The site on this bacterial family 2 glycosyltransferase posed a problem of mixed chemistry. Its exposed strands offered backbone groups in need of hydrogen-bond partners, while the side chains around them ranged from aliphatic and aromatic to charged. A binder had to meet all of these with a single fold, here a 70-residue minibinder. All structures and binding effects described here were predicted by computation, and none was measured in a laboratory.

Target sequence: MEDLVSIVVPVYNVEKYLKKSIESILNQTYDNLEVLLVDDGSTDSSGEICDSFIKVDSRIRVFHKENGGLSDARNFGIEHMKGQYVSFIDGDDYISKDYVWKLYHSLKNNNSEVSICSFFIG

Starting binder sequence: REIRVVVILDNDEEIVGSLPADVLEPLLRRGRPSASPDEVVLRAGDRTIRFPVPGNRAPTREAAFLVRVR

Here is the predicted structure of the unmutated complex.
């Protein structure tokens, strides 16, 4: 059984991108995830989109909080995470299918505390 | 204080090293600019990161992390 990895997704007014972002996380080849969607007081449909995923995948956990900014939303996710590892994915980004797998296995195989890779931003 | 890290390059090559915590902190916090142009700045909400190591490239890339917390 692989270790639990927590993905914290800060969400603020990203209704145009959020579904694709969440789907890219749920489609990871690394299965043992919890996905914390932290809605930081969105005023568009983002919060509703988060809620719609609760019934789609049992690994999704959704939180709604008053807007406090990116750092506050990330800290909120950290307070609620249960995994041994954490990664942050913004609600307007998406990731390739082997993203978590590569980061996890590189970290484990190299006995490291942090694994880092880069990806292009559009 | 030194933190053991592995960096995965675009060609899947892995570089293992140690970084001082104060170099690594901006990367891990996302959205905080690097103090050095050769080192990448993390931004959240504005979708811009690139990340450093002594190798200093500067394309607009985001750095992805996995951090052991236990």
């Amino acid at each position: 059984m692989e270790d639990l990895v927590s993905i914290v997704v800060p969400v603020y007014n990203v209704e145009k991108y959020l579904k694709k972002s969440i789907e890219s996380i749920l489609n990871q080849t690394y299965d043992n995830l919890e996905v914390l969607l932290v809605d930081d007081g969105s005023t568009d449909s983002s919060g509703e989109i988060c809620d719609s995923f609760i019934k789609v995948d049992s690994r999704i956990r959704v939180f709604h909080k008053e807007n406090g900014g990116l750092s506050d939303a990330r800290n909120f996710g950290i307070e609620h995470m249960k995994g041994q590892y954490v990664s942050f994915i913004d609600g307007d980004d998406y990731i390739s299918k082997d993203y978590v797998w590569k980061l996890y296995h590189s970290l484990k195989n190299n006995n490291s505390e942090v694994s880092i890779c880069s990806f292009f931003i559009g | 204080r030194e933190i053991r890290v592995v960096v995965i390059l675009d060609n899947d090559e892995e570089i293992v090293g140690s970084l001082p915590a104060d170099v690594l902190e901006p990367l891990l916090r996302r959205g905080r600019p690097s103090a050095s142009p050769d080192e990448v700045v993390l931004r959240a909400g504005d979708r811009t990161i690139r990340f450093p190591v002594p190798g200093n490239r500067a394309p607009t890339r985001e750095a992805a992390f996995l951090v052991r917390v236990r």

At the outset, the binder's first and sixth strands paired with the target's backbone, flanking the target segment from Glu113 to Cys117. Each trial was made on the best design so far and compared with it.

Trial 1 put tyrosine in place of Val69, a residue in the binder's tail that rested on the target's Met81 and Gln84. The score was essentially unchanged, and the starting design stayed. The ring reached target Ile78 and kept Met81 and the backbone bond to Gln84, but no longer packed against Gln84, which suggested an even trade.

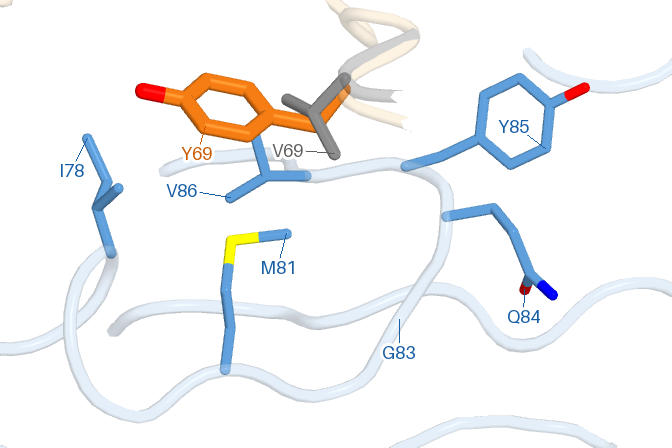
Tyrosine in place of Val69 near target Ile78, Met81 and Gln84, with the old side chain gray, the new one orange and target residues blue. In every panel, a dashed line is a polar contact in that particular model; only those that persist from model to model count as bonds in the text.

Trial 2 placed lysine in place of Arg29, which grazed the target's Arg74 from the binder's helix. By the model, binding was about as likely as before, so arginine remained. Lysine only brushed target Arg74 and Asn75, and exchanging one peripheral cation for another probably altered little.

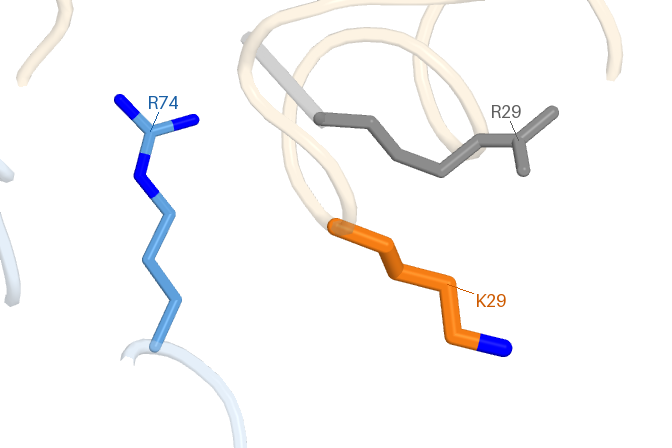
Lysine in place of Arg29, beside target Arg74.

Trial 3 introduced arginine in place of Ala35, a third-strand residue with no consistent target contact. The design was far superior by the score and became the best design so far. Arg35 lay against target Ser118. Elsewhere, binder Asp10 gained a hydrogen bond to that serine, the backbone of binder Leu27 bonded to target Arg74, and binder Leu28 met target Phe88, although binder Arg4 lost its bond to target Asn111. The long side chain apparently spanned a gap that alanine could not, and may have helped seat the helix as well.

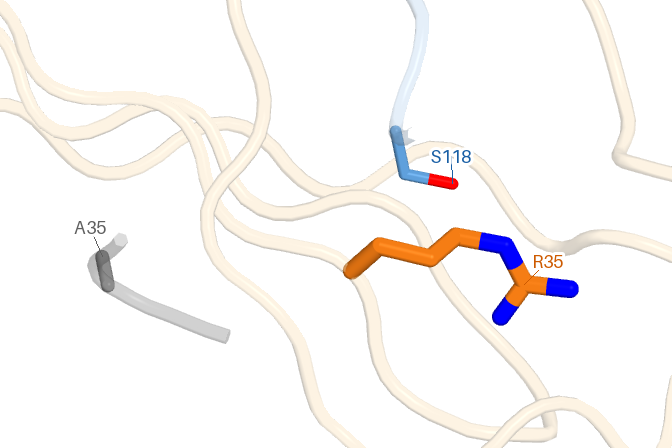
Arginine in place of Ala35 near target Ser118, with the old binder superimposed on the new pose.

In trial 4, aspartate stood in place of Arg30, a binder loop residue that by then only skimmed the target's Leu70, Ser71 and Arg74. This variant was expected to be a stronger binder, and the edit was carried forward. Asp30 touched target Ser71 and Arg74 only lightly, so packing did not explain the gain. A plausible reason was electrostatic, since a negative charge had replaced a positive one near the target's arginine.

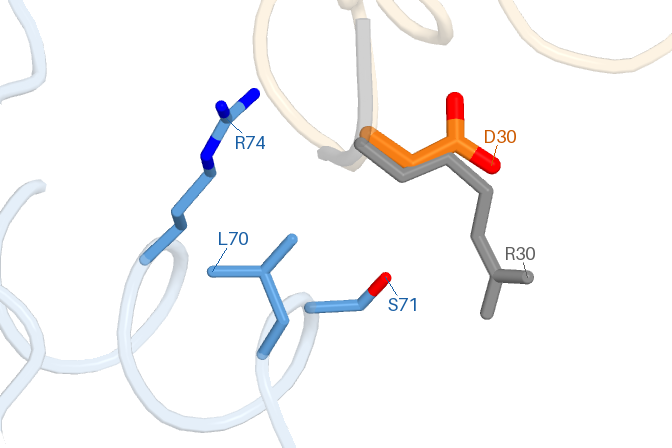
Aspartate in place of Arg30, with target Leu70, Ser71 and Arg74.

Trial 5 tested leucine in place of Ala64, which sat in the binder's sixth strand against target Tyr99 and Phe120 and paired with the backbone of target Cys117. The two designs scored about alike, and alanine was retained. Leucine preserved those contacts and added target Ile89, while binder Leu27 came away from target Val114. There seemed to be room for a larger group, but no net reward for this one.

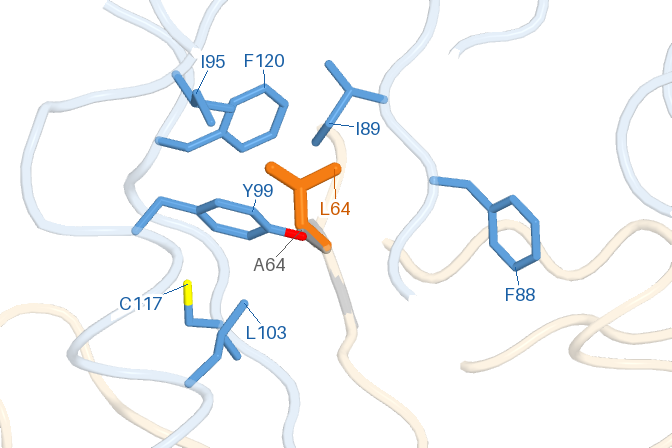
Leucine in place of Ala64, among target Ile89, Tyr99, Cys117 and Phe120.

Trial 6 combined valine in place of Ile49, in the binder's fifth strand, with proline in place of Thr60 and glutamate in place of Arg61, both in a loop. Only Arg61 had steadily engaged the target, through a hydrogen bond to the backbone of Ser118. The model made this design less likely to bind, and it was dropped. Glu61 leaned on target Phe119, the other two positions stayed out of contact, and target Ser118 lost its bonds to both binder residue 61 and binder Asp10. Those losses might have accounted for the decline, although no edit could be singled out.

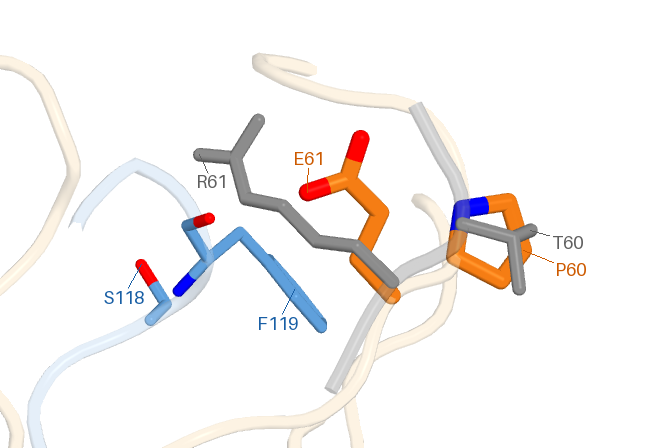
Glutamate in place of Arg61 and proline in place of Thr60, with target Ser118 and Phe119.

Trial 7 brought together lysine in place of Leu24, valine in place of Pro33 and valine in place of Ala64. In the binder's helix, Leu24 had scarcely reached target Val114. In its third strand, Pro33 had rested on target Ile116, while Ala64 still met target Tyr99 and Phe120. The combination was superior by the score, and all three edits entered the best design so far. Lys24 formed a salt bridge with target Glu113, and Val33 stayed on target Ile116, now joined by binder Val40. Val64 fitted against target Ile89, Tyr99 and Leu103 with its backbone pairing intact. The new charge pair and nonpolar packing probably outweighed the lost bond from binder Asp10 to target Ser118, but the credit belonged to the set.

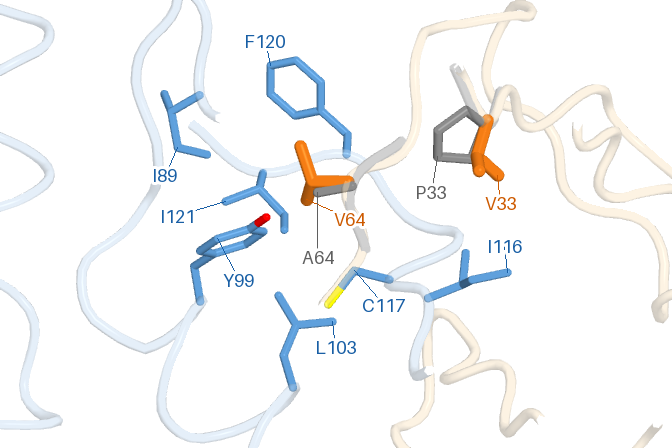
Valine in place of both Ala64 and Pro33, with target Ile89, Tyr99, Leu103 and Ile116.

Trial 8 put methionine in place of Leu66, a sixth-strand residue surrounded by the target's Tyr85, Val86, Ser87, Leu103, Tyr104 and Leu107. Predicted binding held level, and leucine stayed. Methionine gave up target Val86 and Ser87, reached target Val5 and kept the rest. The pocket appeared to accept another flexible, nonpolar side chain of similar size.

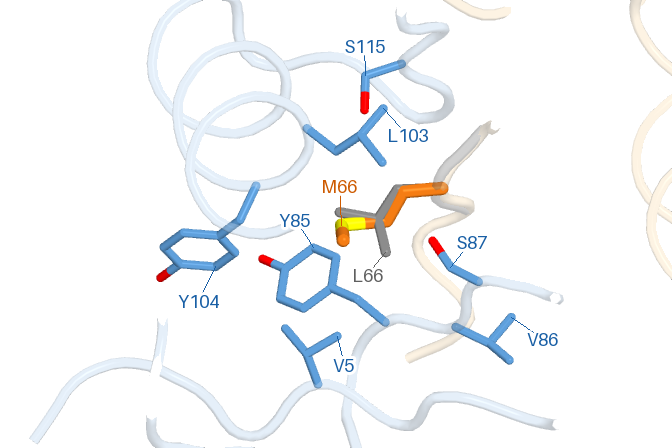
Methionine in place of Leu66, among target Val5, Tyr85, Leu103 and Tyr104.

Trial 9 set tyrosine in place of Leu28, where the binder's helix met target Ile78 and Phe88. The result was neither superior nor inferior by the score and was not adopted. Tyrosine held both partners, and neighboring binder Arg29 shifted its hydrogen bonding from target Ser71 to Asn75. An aromatic ring seemingly covered this patch about as well as leucine did.

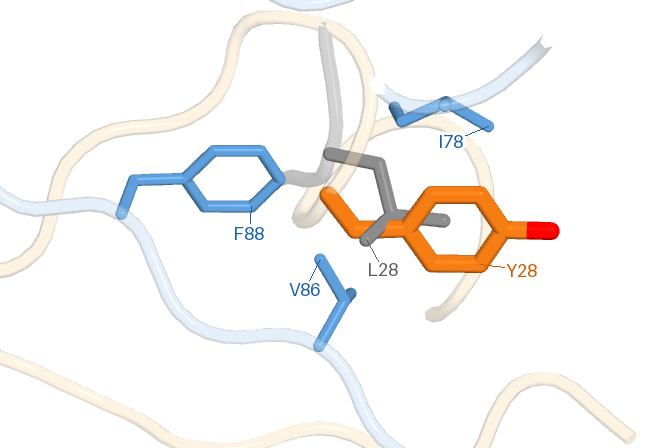
Tyrosine in place of Leu28, with target Ile78, Val86 and Phe88.

The edit in trial 10 was isoleucine in place of the binder's Val5, which lay in the first strand against target Val114 and Ile116. It was expected to bind about equally well, so valine remained. Isoleucine retained only Val114, and binder Val40 also left target Ile116. The extra carbon bought no new packing, and the lost contacts apparently cost little.

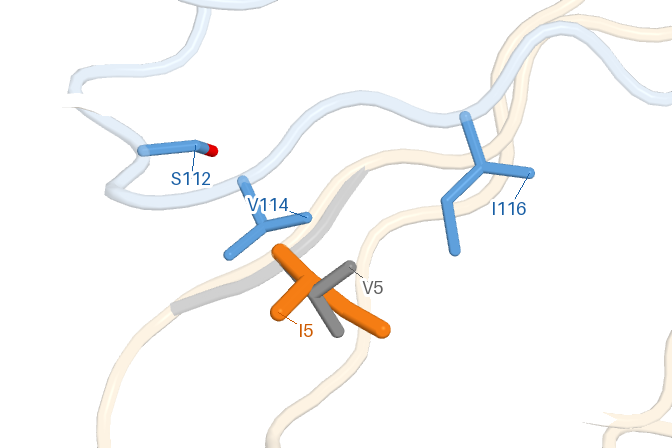
Isoleucine in place of binder Val5, with target Ser112, Val114 and Ile116.

Trial 11 joined isoleucine in place of Leu19, in the binder's second strand, with glutamine in place of Leu28 and isoleucine in place of Arg29, in the helix. Leu19 had grazed target Val114, Leu28 had covered target Ile78 and Phe88, and the backbone of Arg29 had bonded to target Ser71. A much weaker binder was predicted, and the edits were discarded. Neither Ile19 nor Gln28 held a steady contact, while Ile29 turned up against target Ile116 and binder Ile8 lost its backbone bonds to target Ser118. Removing the helix's nonpolar anchor may have let the binder shift, though the three effects were not separated.

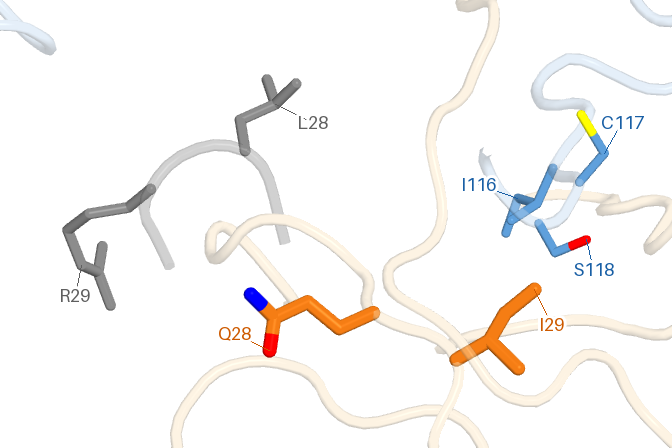
Glutamine in place of Leu28 and isoleucine in place of Arg29, with target Ile116, Cys117 and Ser118 and the old binder superimposed on the new pose.

Trial 12 used tyrosine in place of Arg4. This first-strand binder residue had bonded to the backbone of target Asn110, touched Ser112 and paired with the main chain at Glu113 and Val114. The modelled likelihood of binding hardly moved, and arginine was kept. Tyrosine maintained the target Ser112 contact and Glu113 pairing but lost the other bonds, which therefore seemed dispensable in this setting.

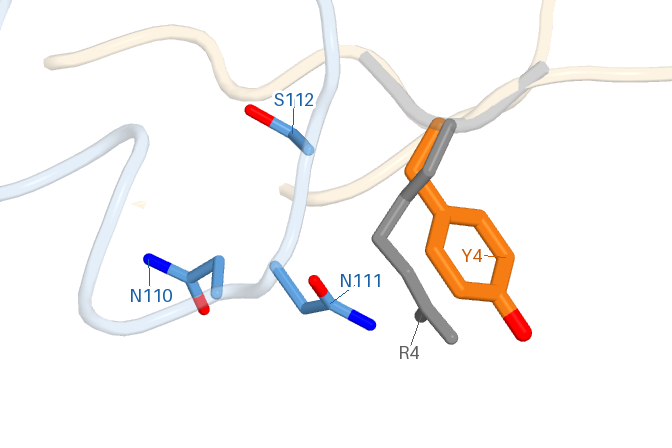
Tyrosine in place of Arg4, beside target Asn110, Asn111 and Ser112.

Trial 13 examined asparagine in place of Glu14, which hydrogen-bonded from the binder's second strand to target Ser106 and Asn110. By the score the variant was far inferior, and glutamate stayed. Asparagine found no lasting partner. The salt bridge from binder Asp12 to target Lys102 also disappeared, as did the contact of binder Val16 with target Asn110. The shorter, neutral side chain probably could not reach the same donors, loosening its neighbors on the strand in turn.

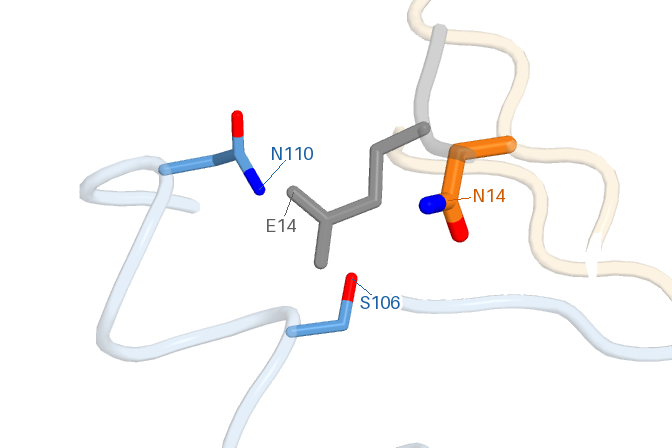
Asparagine in place of Glu14, with target Ser106 and Asn110.

In trial 14, the binder received tryptophan in place of Val5, tyrosine in place of Arg61 and histidine in place of Leu66. The old residues had touched, respectively, target Val114 and Ile116, target Phe120, and the pocket around target Tyr85 and Leu103. This design was far less likely to bind, by the model, and was set aside. Trp5 kept only Val114, while Tyr61 met target Phe119 and Phe120. His66 gained a hydrogen bond to target Ser87 but lost Val86 and Tyr104. A polar ring in a largely nonpolar pocket was one likely burden and the bulk of tryptophan another, though neither was tested alone.

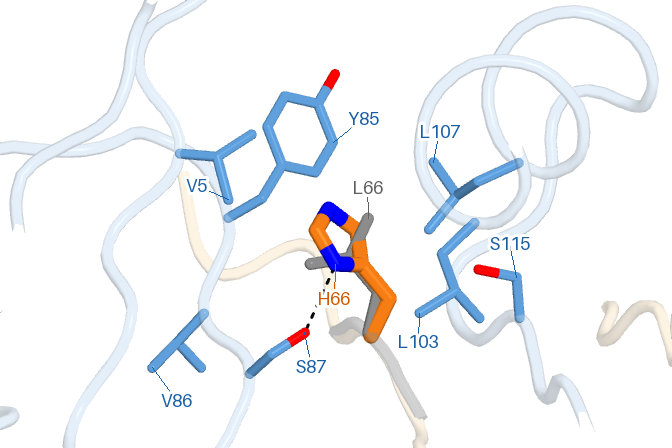
Histidine in place of Leu66, among target Tyr85, Ser87, Leu103 and Leu107.

Trial 15 comprised glutamate in place of Leu19, glycine in place of Leu66 and tyrosine in place of Arg70. Leu19 had lightly touched target Val114, Leu66 had filled its pocket, and the binder's terminal Arg70 had packed against and hydrogen-bonded to target Gly83 and Gln84. The variant was expected to be a far weaker binder, leaving the best design so far unchanged. Glu19 made no stable contact, and Tyr70 merely rested on target Gln84. Gly66 kept its backbone bond to target Ser115 but left the pocket empty. That cavity, together with glycine's poor tendency to form strands, was the most plausible cause, although the other edits could have contributed.

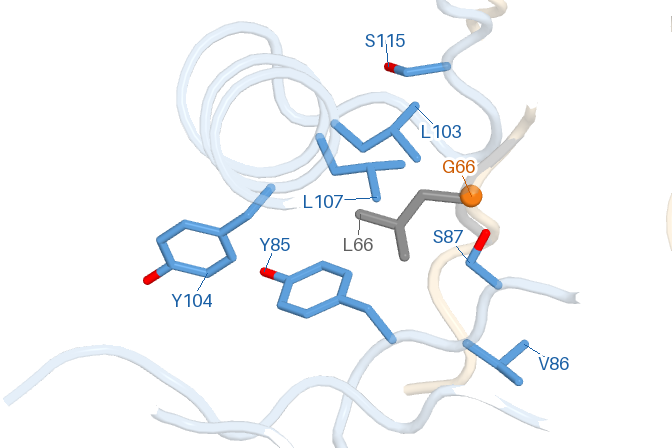
Glycine in place of Leu66, with target Tyr85, Leu103, Tyr104, Leu107 and Ser115.

Trial 16 put glutamate in place of Arg70, the binder's terminal contact with target Gly83 and Gln84. The score showed no clear difference, and the edit was not kept. Glutamate lost those contacts and lay near the like-charged target Glu113. The contacts did not explain this tolerance, though a mobile chain end may simply have contributed little.

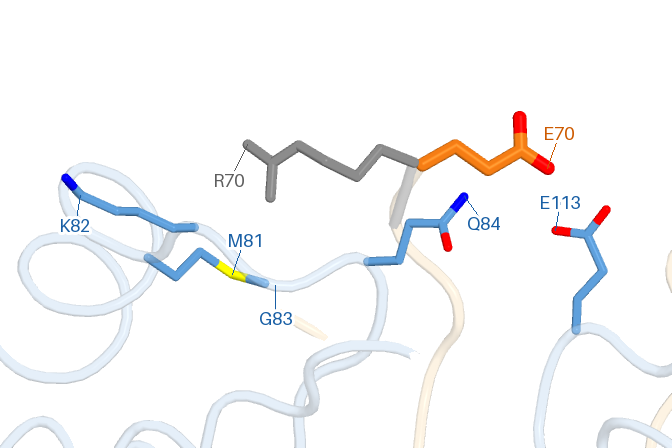
Glutamate in place of Arg70, with target Gly83, Gln84 and Glu113.

Trial 17 tried isoleucine in place of Val69, which still lay against target Met81 and Gln84. Binding was predicted to be about as strong as before, and valine remained. Isoleucine touched target Met81 and Val86 and preserved the backbone bond to Gln84. As with tyrosine here, one side-chain partner seemed to have been traded for another.

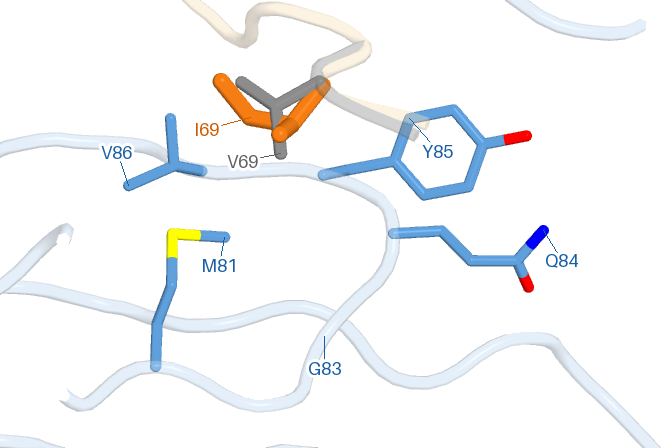
Isoleucine in place of Val69, near target Met81, Gln84 and Val86.

Trial 18 introduced aspartate in place of Asn56, a binder loop residue without a regular target partner. The model rated it about equally likely to bind, and it was not carried forward. Aspartate also stayed clear of the target, presumably too far away for its charge to matter.

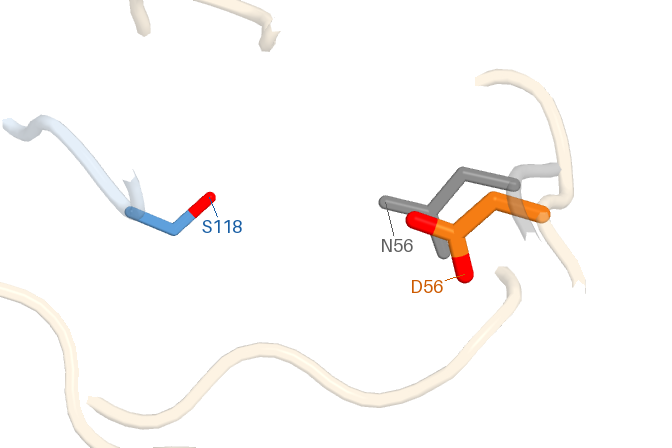
Aspartate in place of Asn56, with target Ser118.

The best design overall came from trial 7. It carried lysine in place of Leu24, aspartate in place of Arg30, valine in place of Pro33, arginine in place of Ala35 and valine in place of Ala64. It was far superior to the start by the score, and its interface was predicted with confidence.

Final binder sequence: REIRVVVILDNDEEIVGSLPADVKEPLLRDGRVSRSPDEVVLRAGDRTIRFPVPGNRAPTREAVFLVRVR

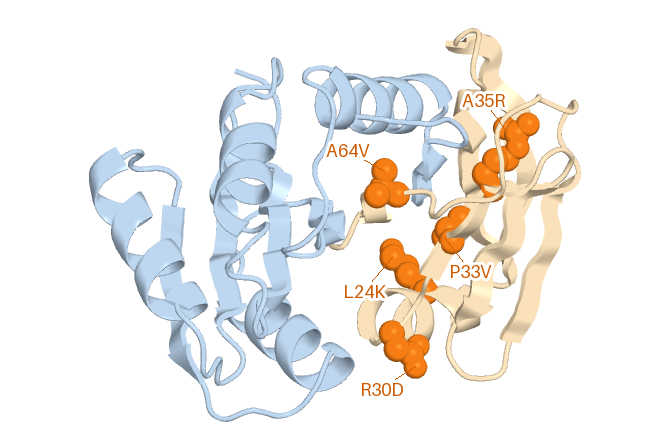
The whole final complex, with the target pale blue, the binder pale orange and the side chains that differ from the start shown as orange spheres.

The predictions favored a binder whose first and sixth strands paired with the target's backbone and supplied fitted nonpolar side chains. On the binder, that meant leucine or methionine at 66, a modest aliphatic group at 5 and 64, and leucine or tyrosine at 28 in the helix. Around this core they favored polar residues with enough reach, above all Glu14 toward target Ser106 and Asn110, and Arg35 toward target Ser118. Complementary charge also appeared useful, with Asp30 near target Arg74 and, as part of a combined edit, Lys24 against target Glu113. Binder positions 4, 56, 69 and 70 tolerated the single edits tried without gaining from them. The clearest thing to avoid was a shorter, neutral residue at 14. With less certainty, because those edits came in groups, the predictions also disfavored glycine or histidine at 66, glutamine at 28, tryptophan at 5, and proline with glutamate in the loop at 60 and 61.